Scientist: This site on a DUF806 family protein from Levilactobacillus mixes greasy side chains with charges, threonines and exposed strand backbone. How does a 67-residue minibinder cover the greasy parts while satisfying the polar groups between them?

The target sequence: MALPTIEVSKILESVPWINAVYTGLLPEDASANTTDTIALVTESTTELDVWGNDTFNAATYGVEIEIFYALSFDQDVGDLEIQLMKELESKGWRITTARAHSIDPDTGQSTKVIYVAKNKLI

The starting binder: DYEEDQLRRQYERQMMQIRAQEAEVIENAGNFSPDTFARLMAAVAEMKEMAEEQHEHNMAEHERNSQ

Predicted complex (target, then binder):
């Protein structure tokens, strides 16, 4: 298994309405960039799911996706986000939570947080 | 610097979470067959390796972005 954040970031890099993808943290110039739609990918949780001696034990690798929409973004985010979530699931990344949009208090950008997870059977 | 501290704290939280789960597996070792226990401990080792690799990646990316 490649690094969870790298797997997810490569999927996001294929998404035409996302202009830049970062892992770990946003550099200062990316934080100030409100003309592009930017994604930040971070590891959220890593868990053992223990069910017993022989079946369904798994390591679960969680990843947080935060999308900062360009201030000028005018496409239908609902449809685009559904397509993104379907693409993530097609690559084995289960959607665990999709939060409601909120406003970044520093920049005024609409933001979306999506949590995904991938299981690795033990 | 502040950003390096953020990445280190993120790594330390990940490792603390993994070690807590390791301790729980060890505490409950009597509930597992030897084969299952060995597989769970191998999975813990892999989780630790992934967290270390993730931290190294994040530090390298931060260094590149700081140039």
């Amino acid at each position: 298994m490649a690094l969870p954040t790298i797997e997810v970031s490569k999927i996001l890099e294929s998404v035409p309405w996302i202009n830049a993808v970062y892992t770990g943290l946003l550099p200062e110039d990316a934080s100030a960039n409100t003309t592009d739609t930017i994604a930040l990918v971070t590891e959220s949780t890593t868990e053992l799911d223990v069910w017993g001696n022989d079946t369904f034990n798994a390591a679960t690798y969680g990843v947080e996706i935060e999308i900062f929409y360009a201030l000028s973004f005018d496409q239908d985010v609902g449809d685009l986000e559904i397509q993104l979530m379907k693409e993530l699931e097609s690559k084995g990344w289960r959607i665990t939570t999709a939060r409601a949009h909120s406003i970044d208090p520093d920049t005024g950008q609409s933001t979306k947080v999506i949590y995904v997870a991938k299981n690795k059977l033990i | 610097d502040y950003e390096e501290d953020q990445l280190r704290r993120q790594y330390e939280r990940q490792m603390m979470q993994i070690r807590a789960q390791e301790a729980e597996v060890i505490e409950n070792a009597g509930n597992f067959s030897p084969d299952t226990f060995a597989r769970l401990m191998a999975a813990v080792a892999e989780m630790k390796e992934m967290a270390e690799e993730q931290h190294e990646h994040n530090m390298a990316e931060h260094e590149r972005n700081s140039q």

Colleague: It starts with two helices and a connecting loop laid across that surface. Every structure and outcome here is a computer prediction, with no binding measured. Each mutant is built on the running best and compared with it.

Scientist: What does Q17F do in the binder's first helix?

Colleague: The predicted effect is negative. Glutamine hydrogen-bonds to the backbone of target T46, whereas phenylalanine only rests against T46 and E47. Some binder contacts elsewhere also go, so the added packing apparently fails to compensate.

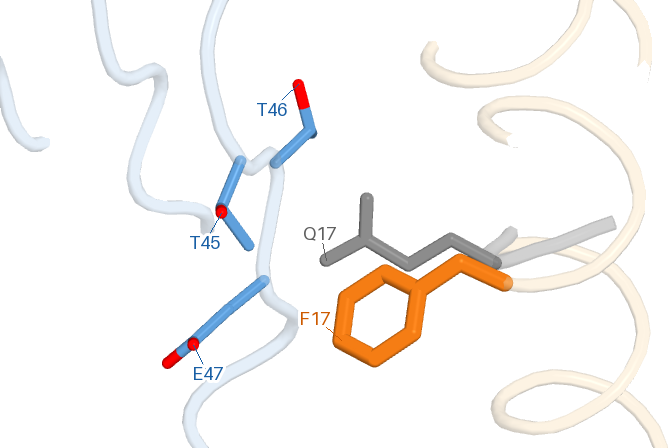
Q17F beside target T45, T46 and E47, with the old side chain gray, the new one orange and target residues blue. Here and below, any dashes link polar atoms that lie close in one sampled model; the text counts only contacts that most of the models share.

Scientist: And M50T, in the second helix?

Colleague: It underperforms in silico. The long, flexible methionine touches target M1, L3, P4 and Y61, but threonine reaches only P4 and Y61. It is probably too short to cover this largely nonpolar patch.

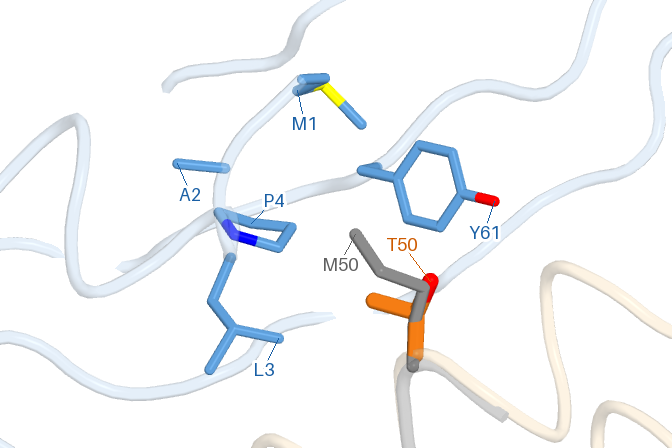
M50T with target M1, A2, L3, P4 and Y61.

Scientist: Arginine is longer. How does M50R fare?

Colleague: It is far less likely to bind, by the model. No reliable placement of the binder emerges, so there are no new contacts to inspect. Arginine presumably brings a charge where methionine offered a greasy surface, suggesting that both reach and nonpolar character matter.

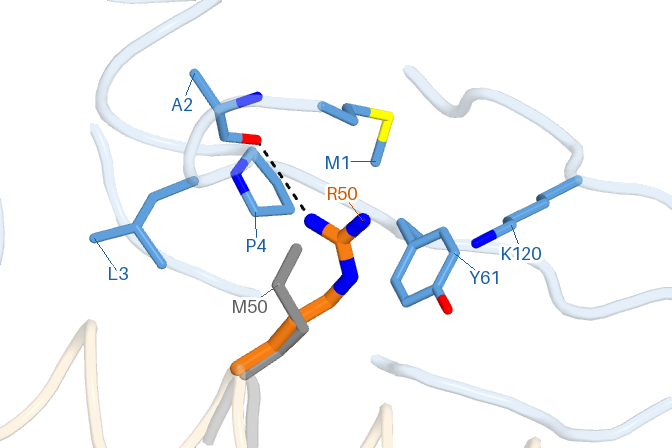
M50R with target M1, A2, L3, P4, Y61 and K120.

Scientist: What about S33E, in the binder's loop?

Colleague: The modelled interface deteriorates. S33 hydrogen-bonds through its backbone to target N53, while glutamate makes no lasting contact, and binder T36 leaves N53 too. Glutamate has the same backbone atoms, so I suspect the substitution shifts the loop.

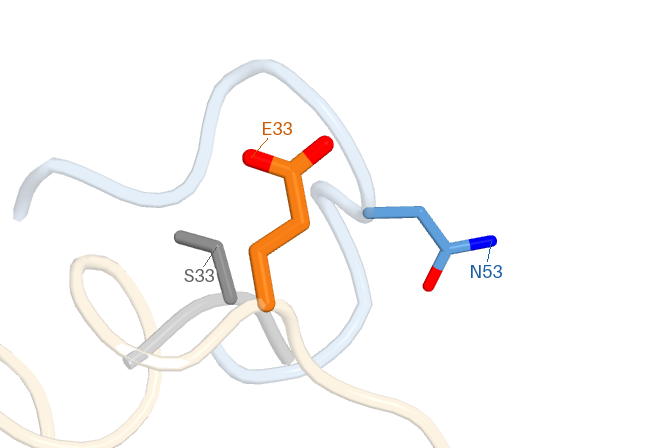
S33E near target N53.

Scientist: What follows from reversing a charge in the second helix, with E46R?

Colleague: The predicted effect is strongly negative. Binder E46 lies against target K120 and forms a salt bridge with it, while the mutant has no dependable bound arrangement. Arginine cannot make that bridge and would be expected to repel the lysine.

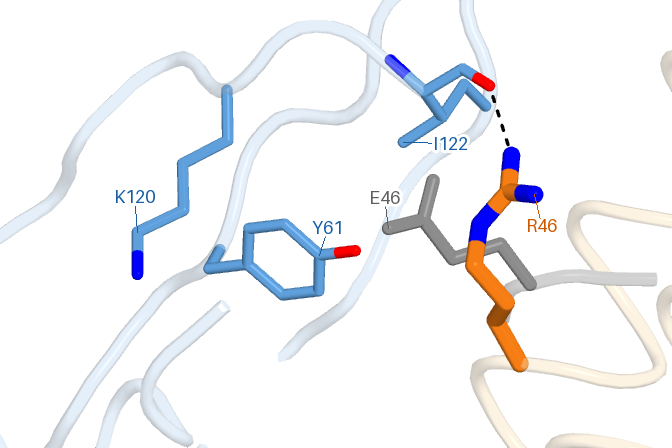
E46R with target Y61, K120 and I122.

Scientist: Back in the loop, how does F32Q compare?

Colleague: This mutant is less likely to bind, by the model. Phenylalanine leans on target V50, a natural nonpolar pairing, but glutamine finds no stable partner. Binder S33 and T36 also let go of target N53, so the ring may help seat the whole loop.

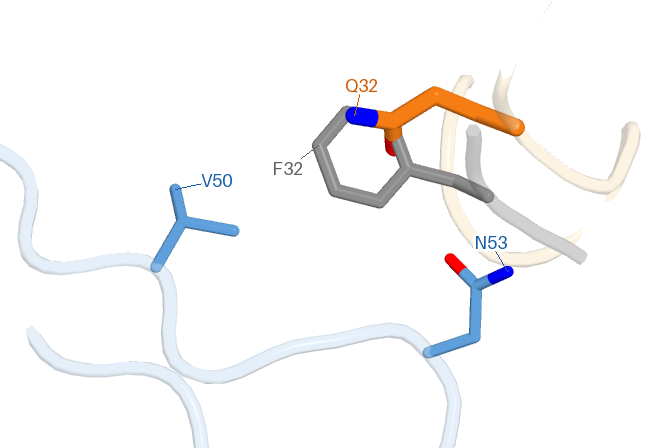
F32Q near target V50 and N53.

Scientist: And S33H, next door?

Colleague: It underperforms in silico. As with glutamate, the backbone bond to target N53 disappears, no consistent contact replaces it, and binder T36 comes away from N53. Two chemically different, larger residues have the same effect, hinting that serine's small size suits this loop.

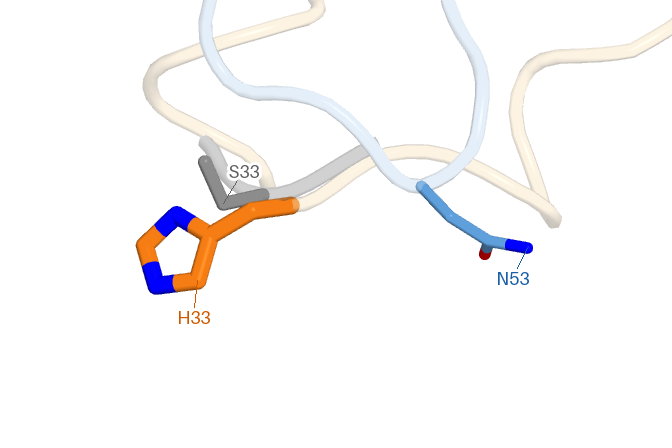
S33H near target N53.

Scientist: Suppose binder position 46 is uncharged, as in E46V?

Colleague: The modelled interface deteriorates sharply. Again the binder cannot be placed with any certainty. Valine would not repel target K120, so repulsion alone cannot explain both mutants. What they share is the loss of glutamate, which points to the salt bridge as an anchor.

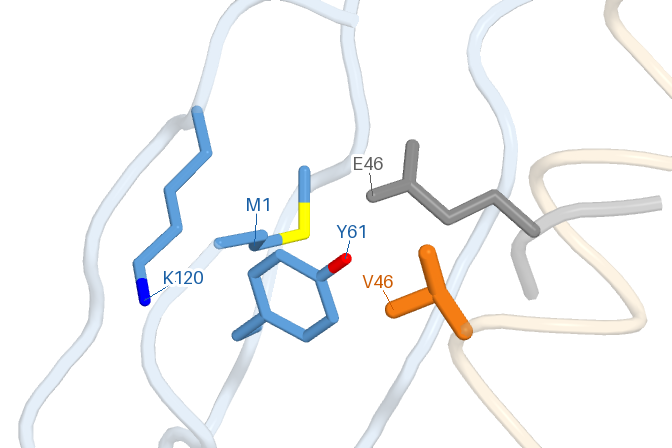
E46V with target M1, Y61 and K120.

Scientist: What happens with Q21M, in the first helix?

Colleague: It underperforms by a wide margin in silico. The glutamine amide hydrogen-bonds to the backbone of target T46 and L48. Methionine touches both, along with E47, but cannot replace those bonds, and binder Q17 loses its own bond to T46. In this design, that may leave the helix poorly attached to the strand.

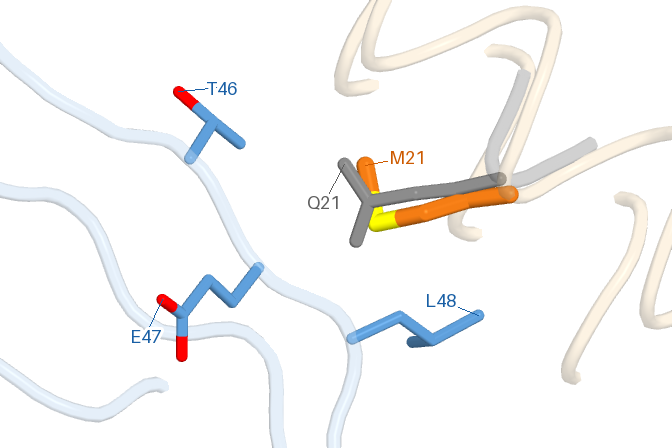
Q21M along target T46, E47 and L48.

Scientist: And Q10R, earlier in that helix?

Colleague: This mutant is more likely to bind, by the model. Glutamine only grazes target G24, T42 and E43. Arginine forms a salt bridge with E43, hydrogen-bonds to the G24 backbone and lies against T42, so its length and positive charge seem well matched to the spot. Binder Q14 and N58 also gain hydrogen bonds, though Q17 loses its bond and F32 slips off target V50. Q10R is carried forward as the running best.

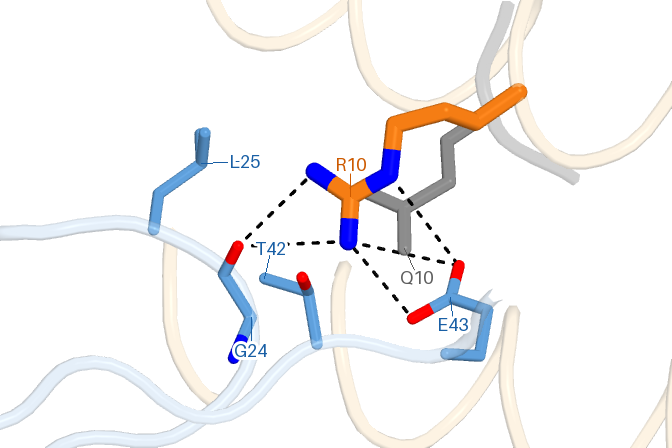
Q10R with target G24, L25, T42 and E43.

Scientist: What does Q21M do with R10 in place?

Colleague: The predicted effect is about neutral. Methionine again gives up the backbone bonds to target T46 and L48, keeping contact with E47 and L48, while binder F32 returns to target V50. Perhaps R10 now secures the helix well enough to make those bonds dispensable. A substitution's cost can depend on the rest of the design. The running best keeps Q21.

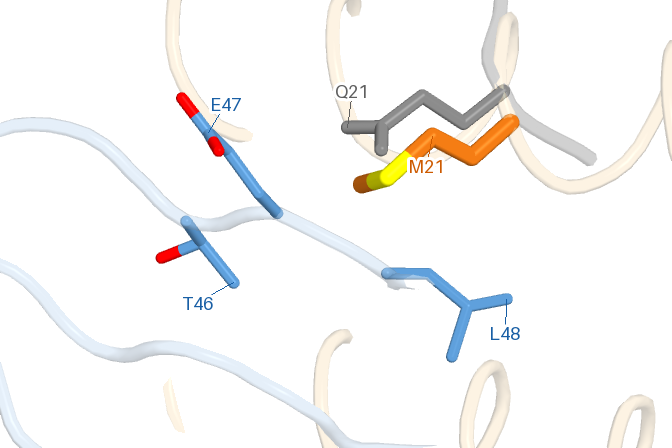
Q21M beside target T46, E47 and L48.

Scientist: How about H57P, in the second helix?

Colleague: The predicted effect is severely negative. Histidine sits against target L3 and I6 and hydrogen-bonds to T23, whereas the proline mutant yields no trustworthy complex. Proline lacks the backbone NH that a helix needs, so the damage could come from a distorted helix as well as lost contacts.

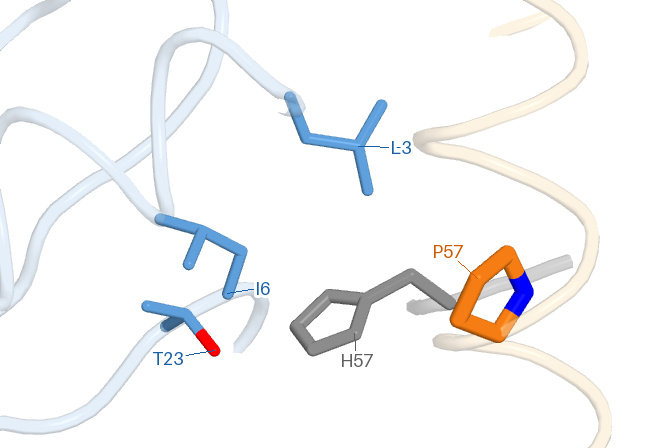
H57P laid onto the earlier design's pose, with target L3, I6 and T23.

Scientist: And M47V, in the same helix?

Colleague: It is less likely to bind, by the model. Methionine spans target T46, L48, A59 and Y61, and valine keeps all but A59. The shorter, branched side chain probably fills the space less fully, and it is also less comfortable in a helix.

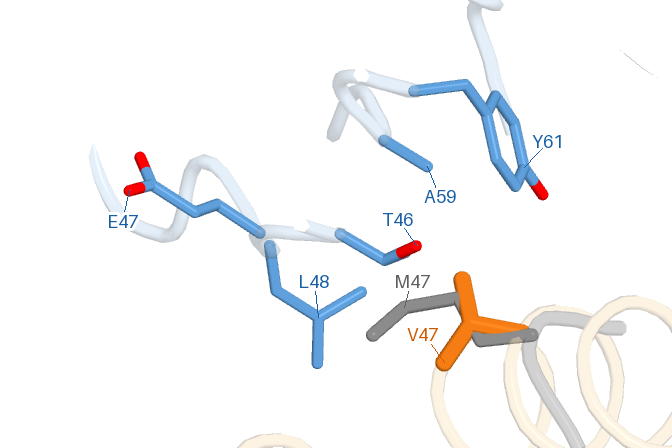
M47V among target T46, E47, L48, A59 and Y61.

Scientist: What does N58Y do, further along that helix?

Colleague: It outperforms the running best in silico. Asparagine offers only a hydrogen bond to target E43. Tyrosine bonds to both the side chain and backbone of E43 while settling against target T5, T23 and G24. A broad ring with a hydroxyl tip plausibly suits this partly polar surface. Binder R10 also trades its bond to target G24 for bonds to T42 and the E43 backbone. The running best now carries Q10R+N58Y.

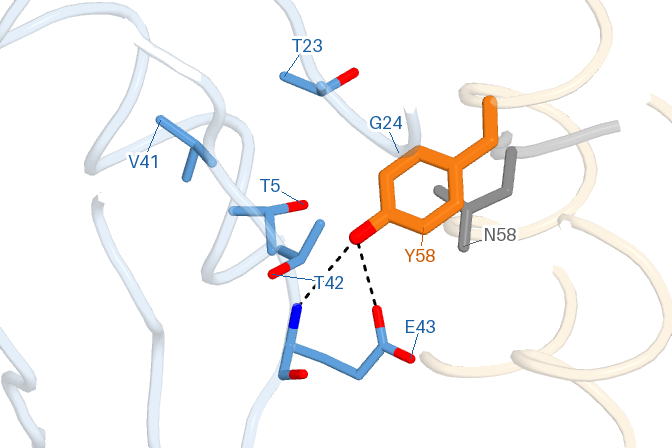
N58Y with target T5, T23, G24, V41, T42 and E43.

Scientist: What about a ring nearer the start of that helix, with A43F?

Colleague: The modelled interface deteriorates. Alanine touches only target I122, and phenylalanine adds L48, A59, Y61 and K120. However, binder Q14 and I18 lose hold of target T46, and R10 loses its bond to T42. The bulk may shift the binder, so that local gains cost the first helix its fit.

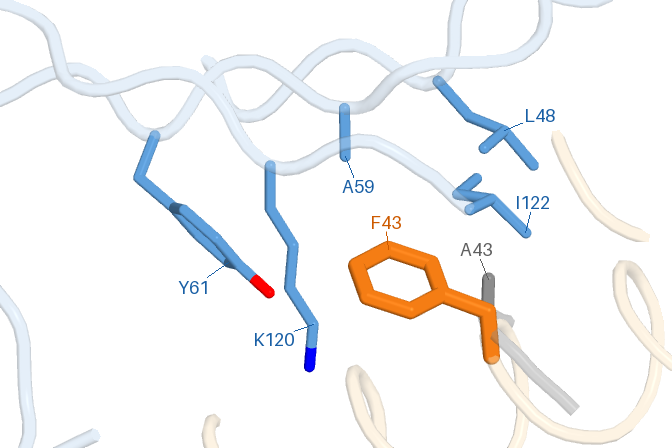
A43F among target L48, A59, Y61, K120 and I122.

Scientist: And M47W?

Colleague: The mutant is much less likely to bind, by the model. Tryptophan retains methionine's contacts with target T46, E47, L48 and Y61, adding A59 and a hydrogen bond to Y61. Yet binder Q14 and I18 leave target T46, and T36 loses its bond to target N53. The contacts alone don't explain so large a drop, though the rigid ring may wedge the partners apart. Taken with valine, it suggests methionine is about the size this space accepts.

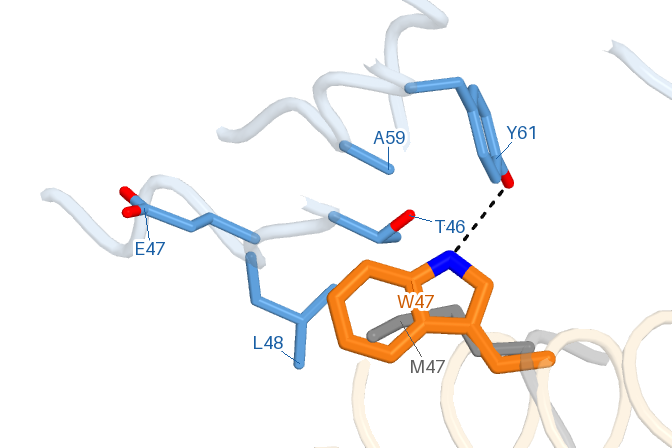
M47W among target T46, E47, L48, A59 and Y61.

Scientist: Which design comes out best overall?

Colleague: Q10R+N58Y, which far outperforms the starting design in silico and has a confidently predicted interface.

Its sequence: DYEEDQLRRRYERQMMQIRAQEAEVIENAGNFSPDTFARLMAAVAEMKEMAEEQHEHYMAEHERNSQ

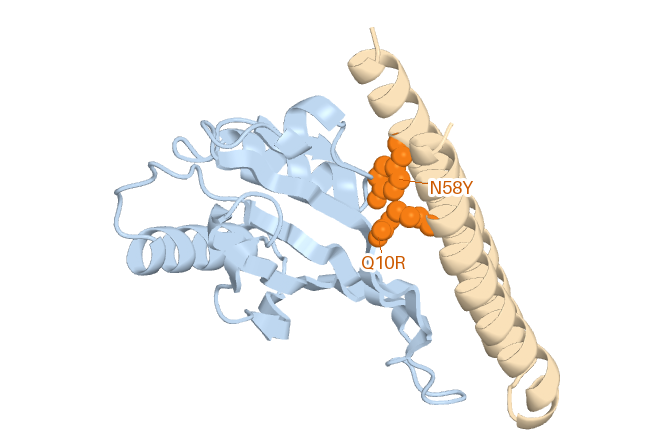
The whole final complex, with the target pale blue, the binder pale orange and the side chains that differ from the start as orange spheres.

Scientist: So what does this target want from a binder?

Colleague: The predictions favor partners for two of its charges. Target E43 is met by a long, positive arginine at binder position 10 and a hydrogen-bonding tyrosine at 58, while target K120 calls for glutamate at 46. They also favor flexible, nonpolar methionines at binder 47 and 50, covering target L48, Y61, L3 and P4, with a small alanine at 43 beside target I122.

In the binder's loop, they prefer phenylalanine at 32 against target V50 and serine at 33 by target N53. Glutamine at 21 is the safer choice for the target's exposed backbone, although methionine is tolerated once R10 is present.

The predictions argue against proline at binder 57, positive charge at 50, shortening either methionine, removing the acid at 46, and bulky rings at 17, 43 or 47. Extra contact appears to help only when the rest of the interface can stay seated.